Client: What surface does this nanobody cover on its target, a bacterial DUF35 domain-containing protein?

The target is: MPRTVDDSLFTETPDGTALLGSRCDDCGAHTFPRQGGCPRCTGTAMADVALAREGTLWSFTVQGFRPKTPYRGPEEFAPYGVGYVELPGQLIVEARLTEHDPDRLEIGMPVRLEMIPFRVDEAGEPVLTFAFAPAGRS

The starting binder is: EVQLVESGGGVVQPGGSLRLSCVASRIISNLLMMAWYRQTPGNQRDWLATIDIYGTTQYADSVKGRFTVSRDNAKNTVYLQMNSLRPEDTALYYCRDLYYDYWGQGTLVTVSS

Co-folded model of the target and the binder:
């Protein structure tokens, strides 16, 4: 398996790689990343949980930005997509999206977790992070 | 039927420039993250540069400042502009789609006087 940006963020399930979060045994609140204290009830009975691999696009932004000076890099133009994905019964997670065309994104659309290359290591191999991709037809 | 096709290789004098192209078939990829590598006989492929769909680039120290990677999404093409070429840049150059893990066939660059 290729390395990830932080292996502590992920766990393997029979259905594939999932985000590794916490669930409060006292009130049911979920977190990502894992943490030892509940943000909703302040309890400490936090259990590790593999978060849902599928969810819905709760909101998104797509931003275009082009540096105007050569000192910041040559004519870089980087449209940028961030989504807020609702994992059912769990939480909303901020993540990259694999779809960057705002005309192809729609609030409420189904999305699925994918591991995508984030950078290349010193051996020239990809290092992965997570993103959400459109999950086909809804 | 994934295909990446490199082109633009050739023979050039030291100090010269070449621009390589890597064209992806329309069906196979949004070019989420693409990279250039090179290989000399008897050695592993060396990573040179990456570019992601956001336009973010990364370069190996050996080529930083001399090579520039860029992309044209309308043409499903990634470029490698190579300036100030040296004899040690002689190699077979490959592009790779890091998301699907596809490689092109390579294009030969020879730098000699």
């Amino acid at each position: 398996m290729p390395r990830t940006v932080d292996d502590s963020l992920f766990t393997e399930t029979p259905d594939g790689t999932a985000l590794l979060g916490s669930r409060c045994d006292d009130c049911g609140a979920h977190t990502f990343p894992r943490q030892g204290g509940c943000p909703r009830c302040t309890g400490t009975a936090m259990a590790d949980v593999a978060l849902a691999r599928e969810g819905t696009l709760w909101s998104f932004t797509v931003q275009g930005f082009r540096p105007k000076t050569p000192y910041r890099g040559p004519e870089e133009f980087a449209p940028y997509g961030v989504g807020y994905v609702e994992l059912p019964g769990q939480l909303i997670v901020e993540a990259r999206l694999t779809e960057h065309d705002p005309d192809r994104l729609e609030i409420g659309m189904p999305v699925r977790l994918e591991m995508i290359p984030f950078r290349v290591d010193e051996a020239g191999e990809p290092v992965l992070t997570f993103a959400f991709a459109p999950a086909g037809r809804s | 039927e994934v295909q990446l096709v490199e082109s633009g290789g050739g023979v050039v004098q030291p100090g010269g420039s070449l621009r390589l192209s890597c064209v992806a078939s329309r069906i196979i990829s949004n070019l989420l993250m693409m990279a250039w590598y090179r290989q000399t006989p008897g050695n592993q492929r060396d990573w040179l540069a990456t570019i992601d769909i956001y336009g973010t680039t990364q370069y190996a120290d050996s080529v930083k400042g001399r090579f520039t990677v860029s992309r044209d999404n309308a043409k499903n093409t990634v470029y490698l502009q190579m300036n100030s070429l040296r004899p040690e840049d002689t190699a077979l150059y490959y592009c790779r789609d890091l998301y699907y893990d596809y490689w092109g066939q390579g294009t030969l660059v020879t730098v000699s006087s």

Consultant: It covers strands and adjoining loops that mix nonpolar and charged side chains. All structures and outcomes here are computed, with no experimental confirmation. Numbering is sequential along each chain, without an antibody scheme.

Client: What does Y54F/Q58D do in CDR2? Binder Y54 rests against target Y80 and R96, and Q58 hydrogen-bonds to the target's V120 backbone.

Consultant: It brings a large predicted loss, with no reliable binding pose. Removing a hydroxyl or replacing an amide with a shorter acid could cost hydrogen bonds, but the two effects cannot be separated.

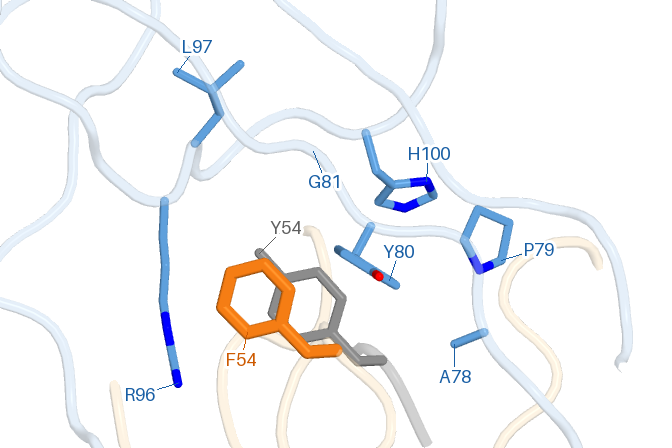
Y54F is shown near target Y80, R96 and H100, with the old side chain gray, the new orange and target residues blue. The close-ups each come from a single predicted structure, whose polar contacts are dashed; only those that persist from model to model count as bonds in the text.

Client: And R96M? The binder's R96, in CDR3, forms a salt bridge with target E125.

Consultant: This variant is predicted to bind far more weakly, and its placement is uncertain. Neutral methionine cannot keep the salt bridge, which suggests that pairing anchors the binder.

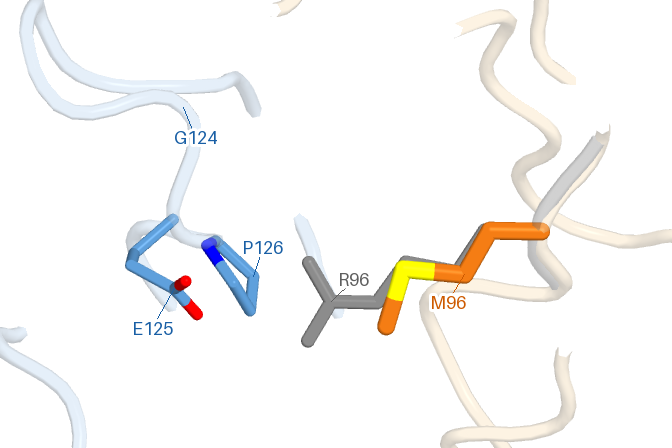
R96M is overlaid on the earlier pose near target G124, E125 and P126.

Client: What about L32E/L98R? Binder L32 grazes target T98, while L98 lies against target P117.

Consultant: It is far inferior by the score. No dependable pose emerges. Charges may fit poorly around the nonpolar proline, though either mutation could be responsible.

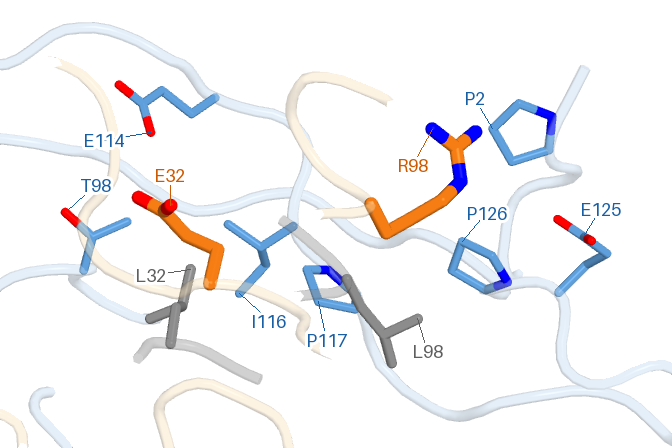
L32E/L98R is shown with target T98, I116 and P117.

Client: Binder S29, in CDR1, has no stable target contact. How does S29R fare?

Consultant: It gives a large predicted gain and becomes the best design so far. Arginine forms a salt bridge with target E99 and lies against target R104 despite their like charges. Its reach probably helps by extending the interface.

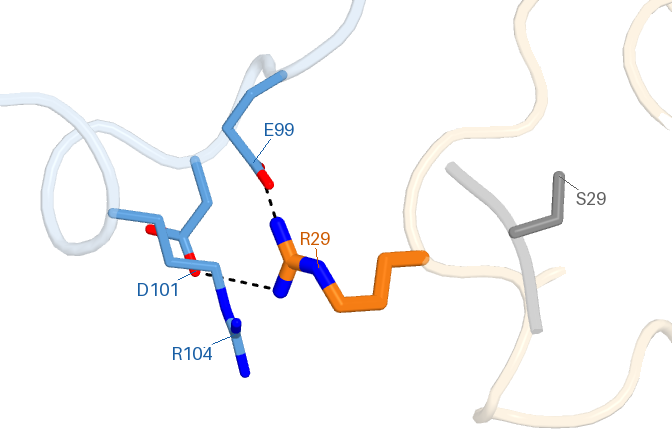
S29R appears near target E99, D101 and R104, with the old binder overlaid on the new pose.

Client: What if N30Y is added? Binder N30 hydrogen-bonds to the backbone of target T98 and H100.

Consultant: Predicted binding is essentially unchanged, so N30 stays. Tyrosine contacts target E99 and H100, hydrogen-bonding to E99 and the D101 backbone, apparently an even trade.

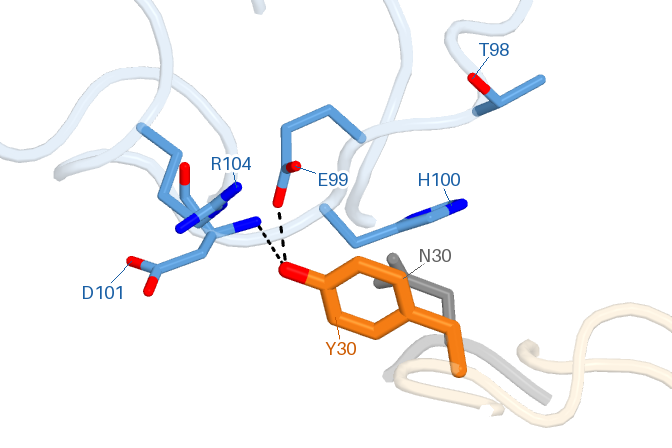
N30Y is shown beside target T98, E99, H100 and D101.

Client: And T50A, where the CDR2 threonine touches target V120?

Consultant: That variant is a better predicted binder and is carried forward. Alanine still touches V120; a small nonpolar group may suit the valine better than threonine's polar branch.

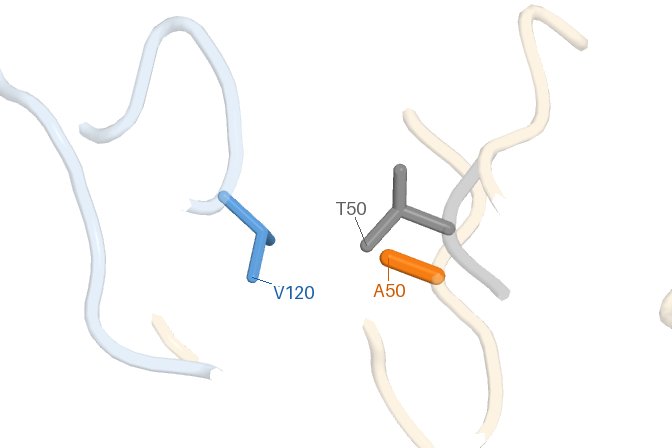
T50A is shown beside target V120.

Client: How about R29Y/Y54R? Binder R29 contacts target E99 and R104. Y54 now touches target Y80, R96 and H100 and hydrogen-bonds to the Y80 backbone.

Consultant: The predicted loss is large. Y29 finds no lasting contact, and binder N30 loses hydrogen bonds to target E99 and H100. R54 still touches target Y80 but sits near target R96, so repulsion may compound the lost contacts.

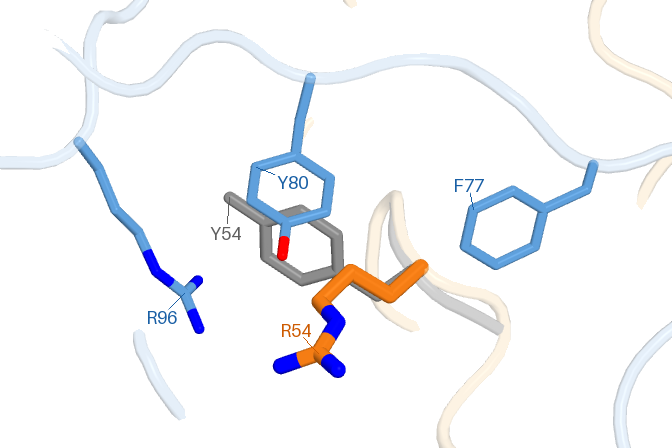
Y54R appears near target F77, Y80 and R96, with the old binder overlaid on the new pose.

Client: What does A50T/Y99L do? Binder A50 touches target V120, and Y99, in CDR3, covers target I116 and P117.

Consultant: It is a much poorer predicted binder, with no trustworthy pose. It undoes the favorable alanine mutation, and leucine may lack tyrosine's reach and polar tip, although its own effect is not isolated.

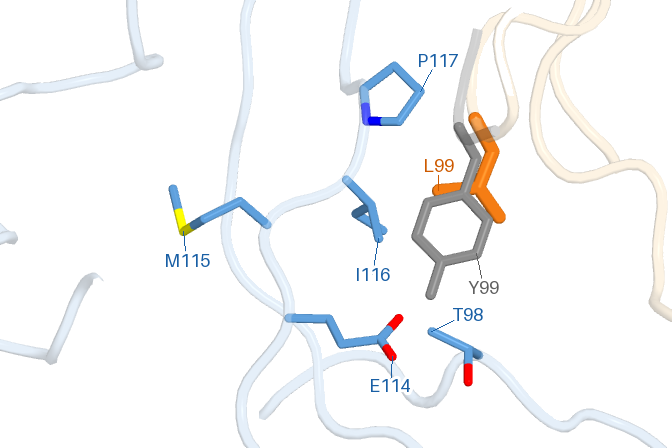
Y99L is shown with target E114, I116 and P117.

Client: And T56S, at a CDR2 position without a consistent target contact?

Consultant: The score hardly moves, and T56 stays. Serine also makes no regular contact, which probably explains the indifference.

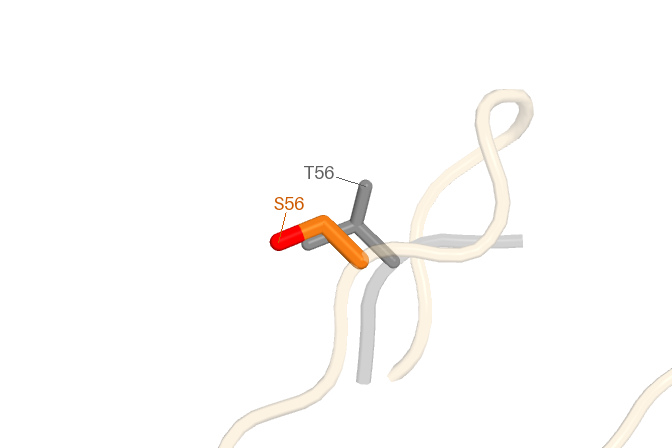
T56S is shown with no target residue close enough to draw.

Client: Binder I53 leans on target H100. What happens with I53L?

Consultant: It is predicted to bind more weakly. Leucine still meets H100, but binder Y54 loses its H100 contact, and N30 loses its hydrogen bonds to target E99 and H100. The different branching seems to unsettle neighboring contacts.

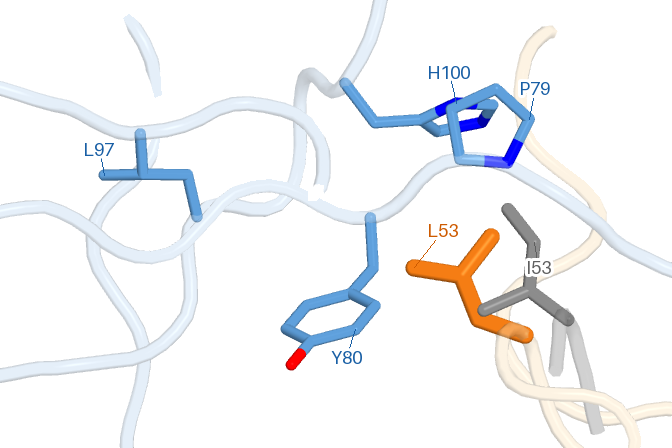
I53L is shown near target P79, Y80 and H100.

Client: What about L32I/Y99R? Binder L32 sits against target T98, and Y99 against target I116 and P117.

Consultant: This variant is superior by the score and becomes the best design so far. I32 touches target T98, I116 and P117. R99 forms a salt bridge with target E114, hydrogen-bonds to T98 and touches P117. Isoleucine plausibly covers the nonpolar patch while arginine serves its polar edge, but the credit belongs to the pair.

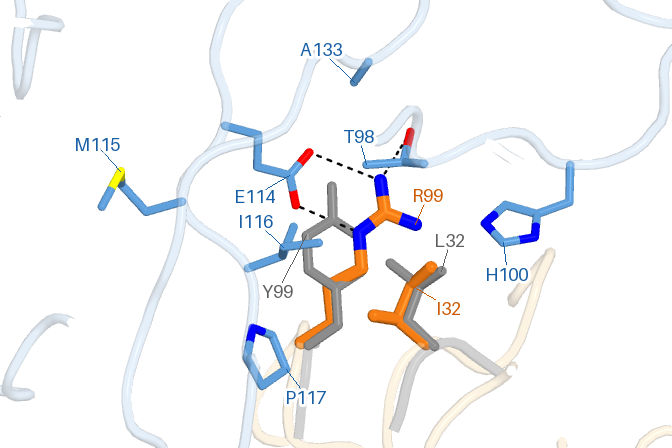
L32I/Y99R is shown with target T98, E114, I116 and P117.

Client: And R29S/I53L? Binder R29 now pairs with target E99 and D101 and touches R104; I53 meets target H100.

Consultant: That is a predicted loss. Serine only brushes R104, while leucine keeps the H100 contact. Binder N30 and Y54 lose their hydrogen bonds to the target backbone at H100 and Y80. Given the earlier single mutations, both changes probably contribute.

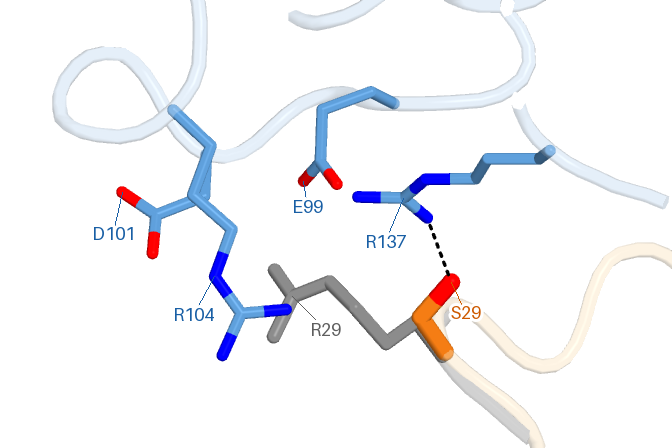
R29S is shown near target E99, D101 and R104.

Client: How does R29W compare, replacing the same salt-bridging arginine?

Consultant: It is inferior by the score. Tryptophan makes no stable contact, and binder N30 loses its hydrogen bonds to target E99 and H100. A bulky ring seems to fit poorly here.

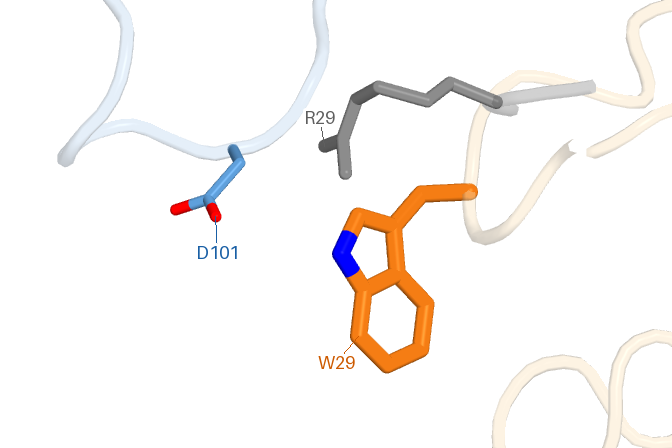
R29W appears near target D101, with the old binder overlaid on the new pose.

Client: And R29Q, where that arginine meets target E99, D101 and R104?

Consultant: Predicted binding is about level, so R29 stays. Glutamine lies against R104 and hydrogen-bonds to it. The salt bridges thus look replaceable: a long, flexible polar side chain may be enough, especially one that avoids repelling R104.

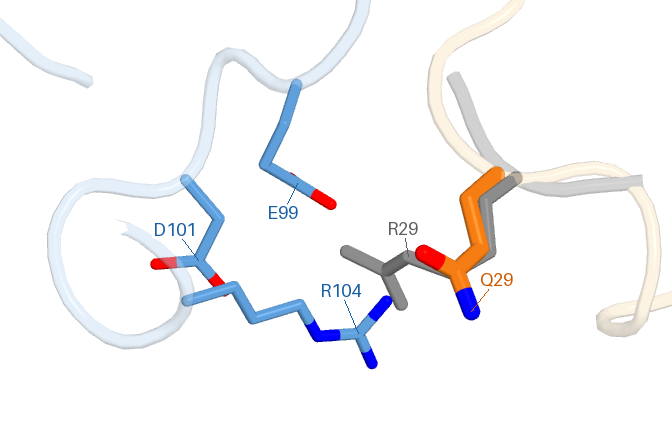
R29Q is shown beside target E99, D101 and R104.

Client: What does N30G/R99Y do? Binder N30 hydrogen-bonds to target E99 and the T98 and H100 backbone; binder R99 engages target T98, E114 and P117.

Consultant: It makes a poorer predicted binder. Glycine loses hold of the target, while tyrosine touches I116 and P117 and offers E114 a hydrogen bond instead of a salt bridge. Binder Q58 gains contact with target R119, but R29 loses its bridge to target D101, and Y54 its hydrogen bond to target Y80. A thinner polar network is the likely cause, with neither mutation isolated.

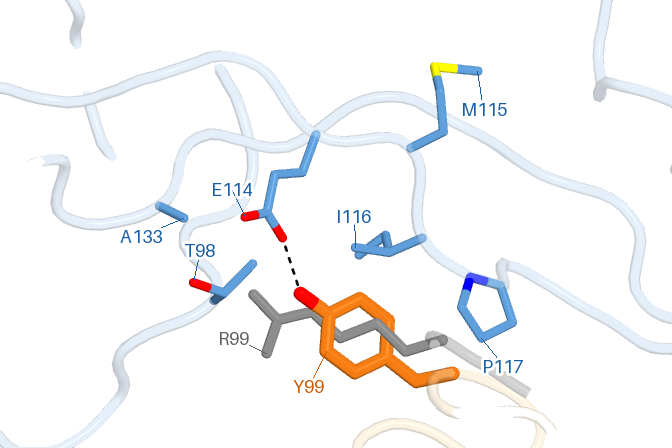
R99Y is shown with target T98, E114, I116 and P117.

Client: Which design is best overall?

Consultant: S29R/L32I/T50A/Y99R, a large predicted gain over the start, with a confidently modelled interface.

Its sequence is: EVQLVESGGGVVQPGGSLRLSCVASRIIRNLIMMAWYRQTPGNQRDWLAAIDIYGTTQYADSVKGRFTVSRDNAKNTVYLQMNSLRPEDTALYYCRDLRYDYWGQGTLVTVSS

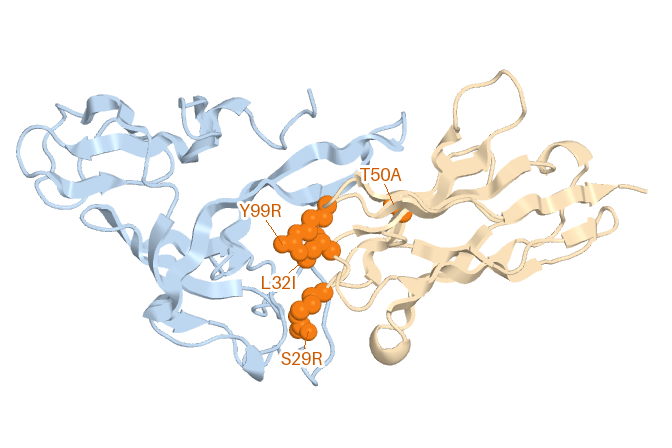
The final complex shows the target pale blue, the binder pale orange and the mutated side chains as orange spheres.

Client: What does this target want from a binder?

Consultant: The predictions favor nonpolar contacts bordered by polar partners. Binder I32, M33 and L98 gather around target P117, while W47 and a small A50 meet target V120. Binder I53 and Y54 cover target H100, with Y54 also reaching Y80. Binder arginines 96 and 99 pair with target E125 and E114, and N30, Y37 and Q58 hydrogen-bond to the target backbone. Position 29 favors a long polar side chain, arginine or glutamine.

The predictions disfavor serine or tryptophan at binder position 29, leucine at 53 and methionine at 96. Paired mutations also suggest, less firmly, avoiding charges at 32 and 98 or a positive charge beside target R96.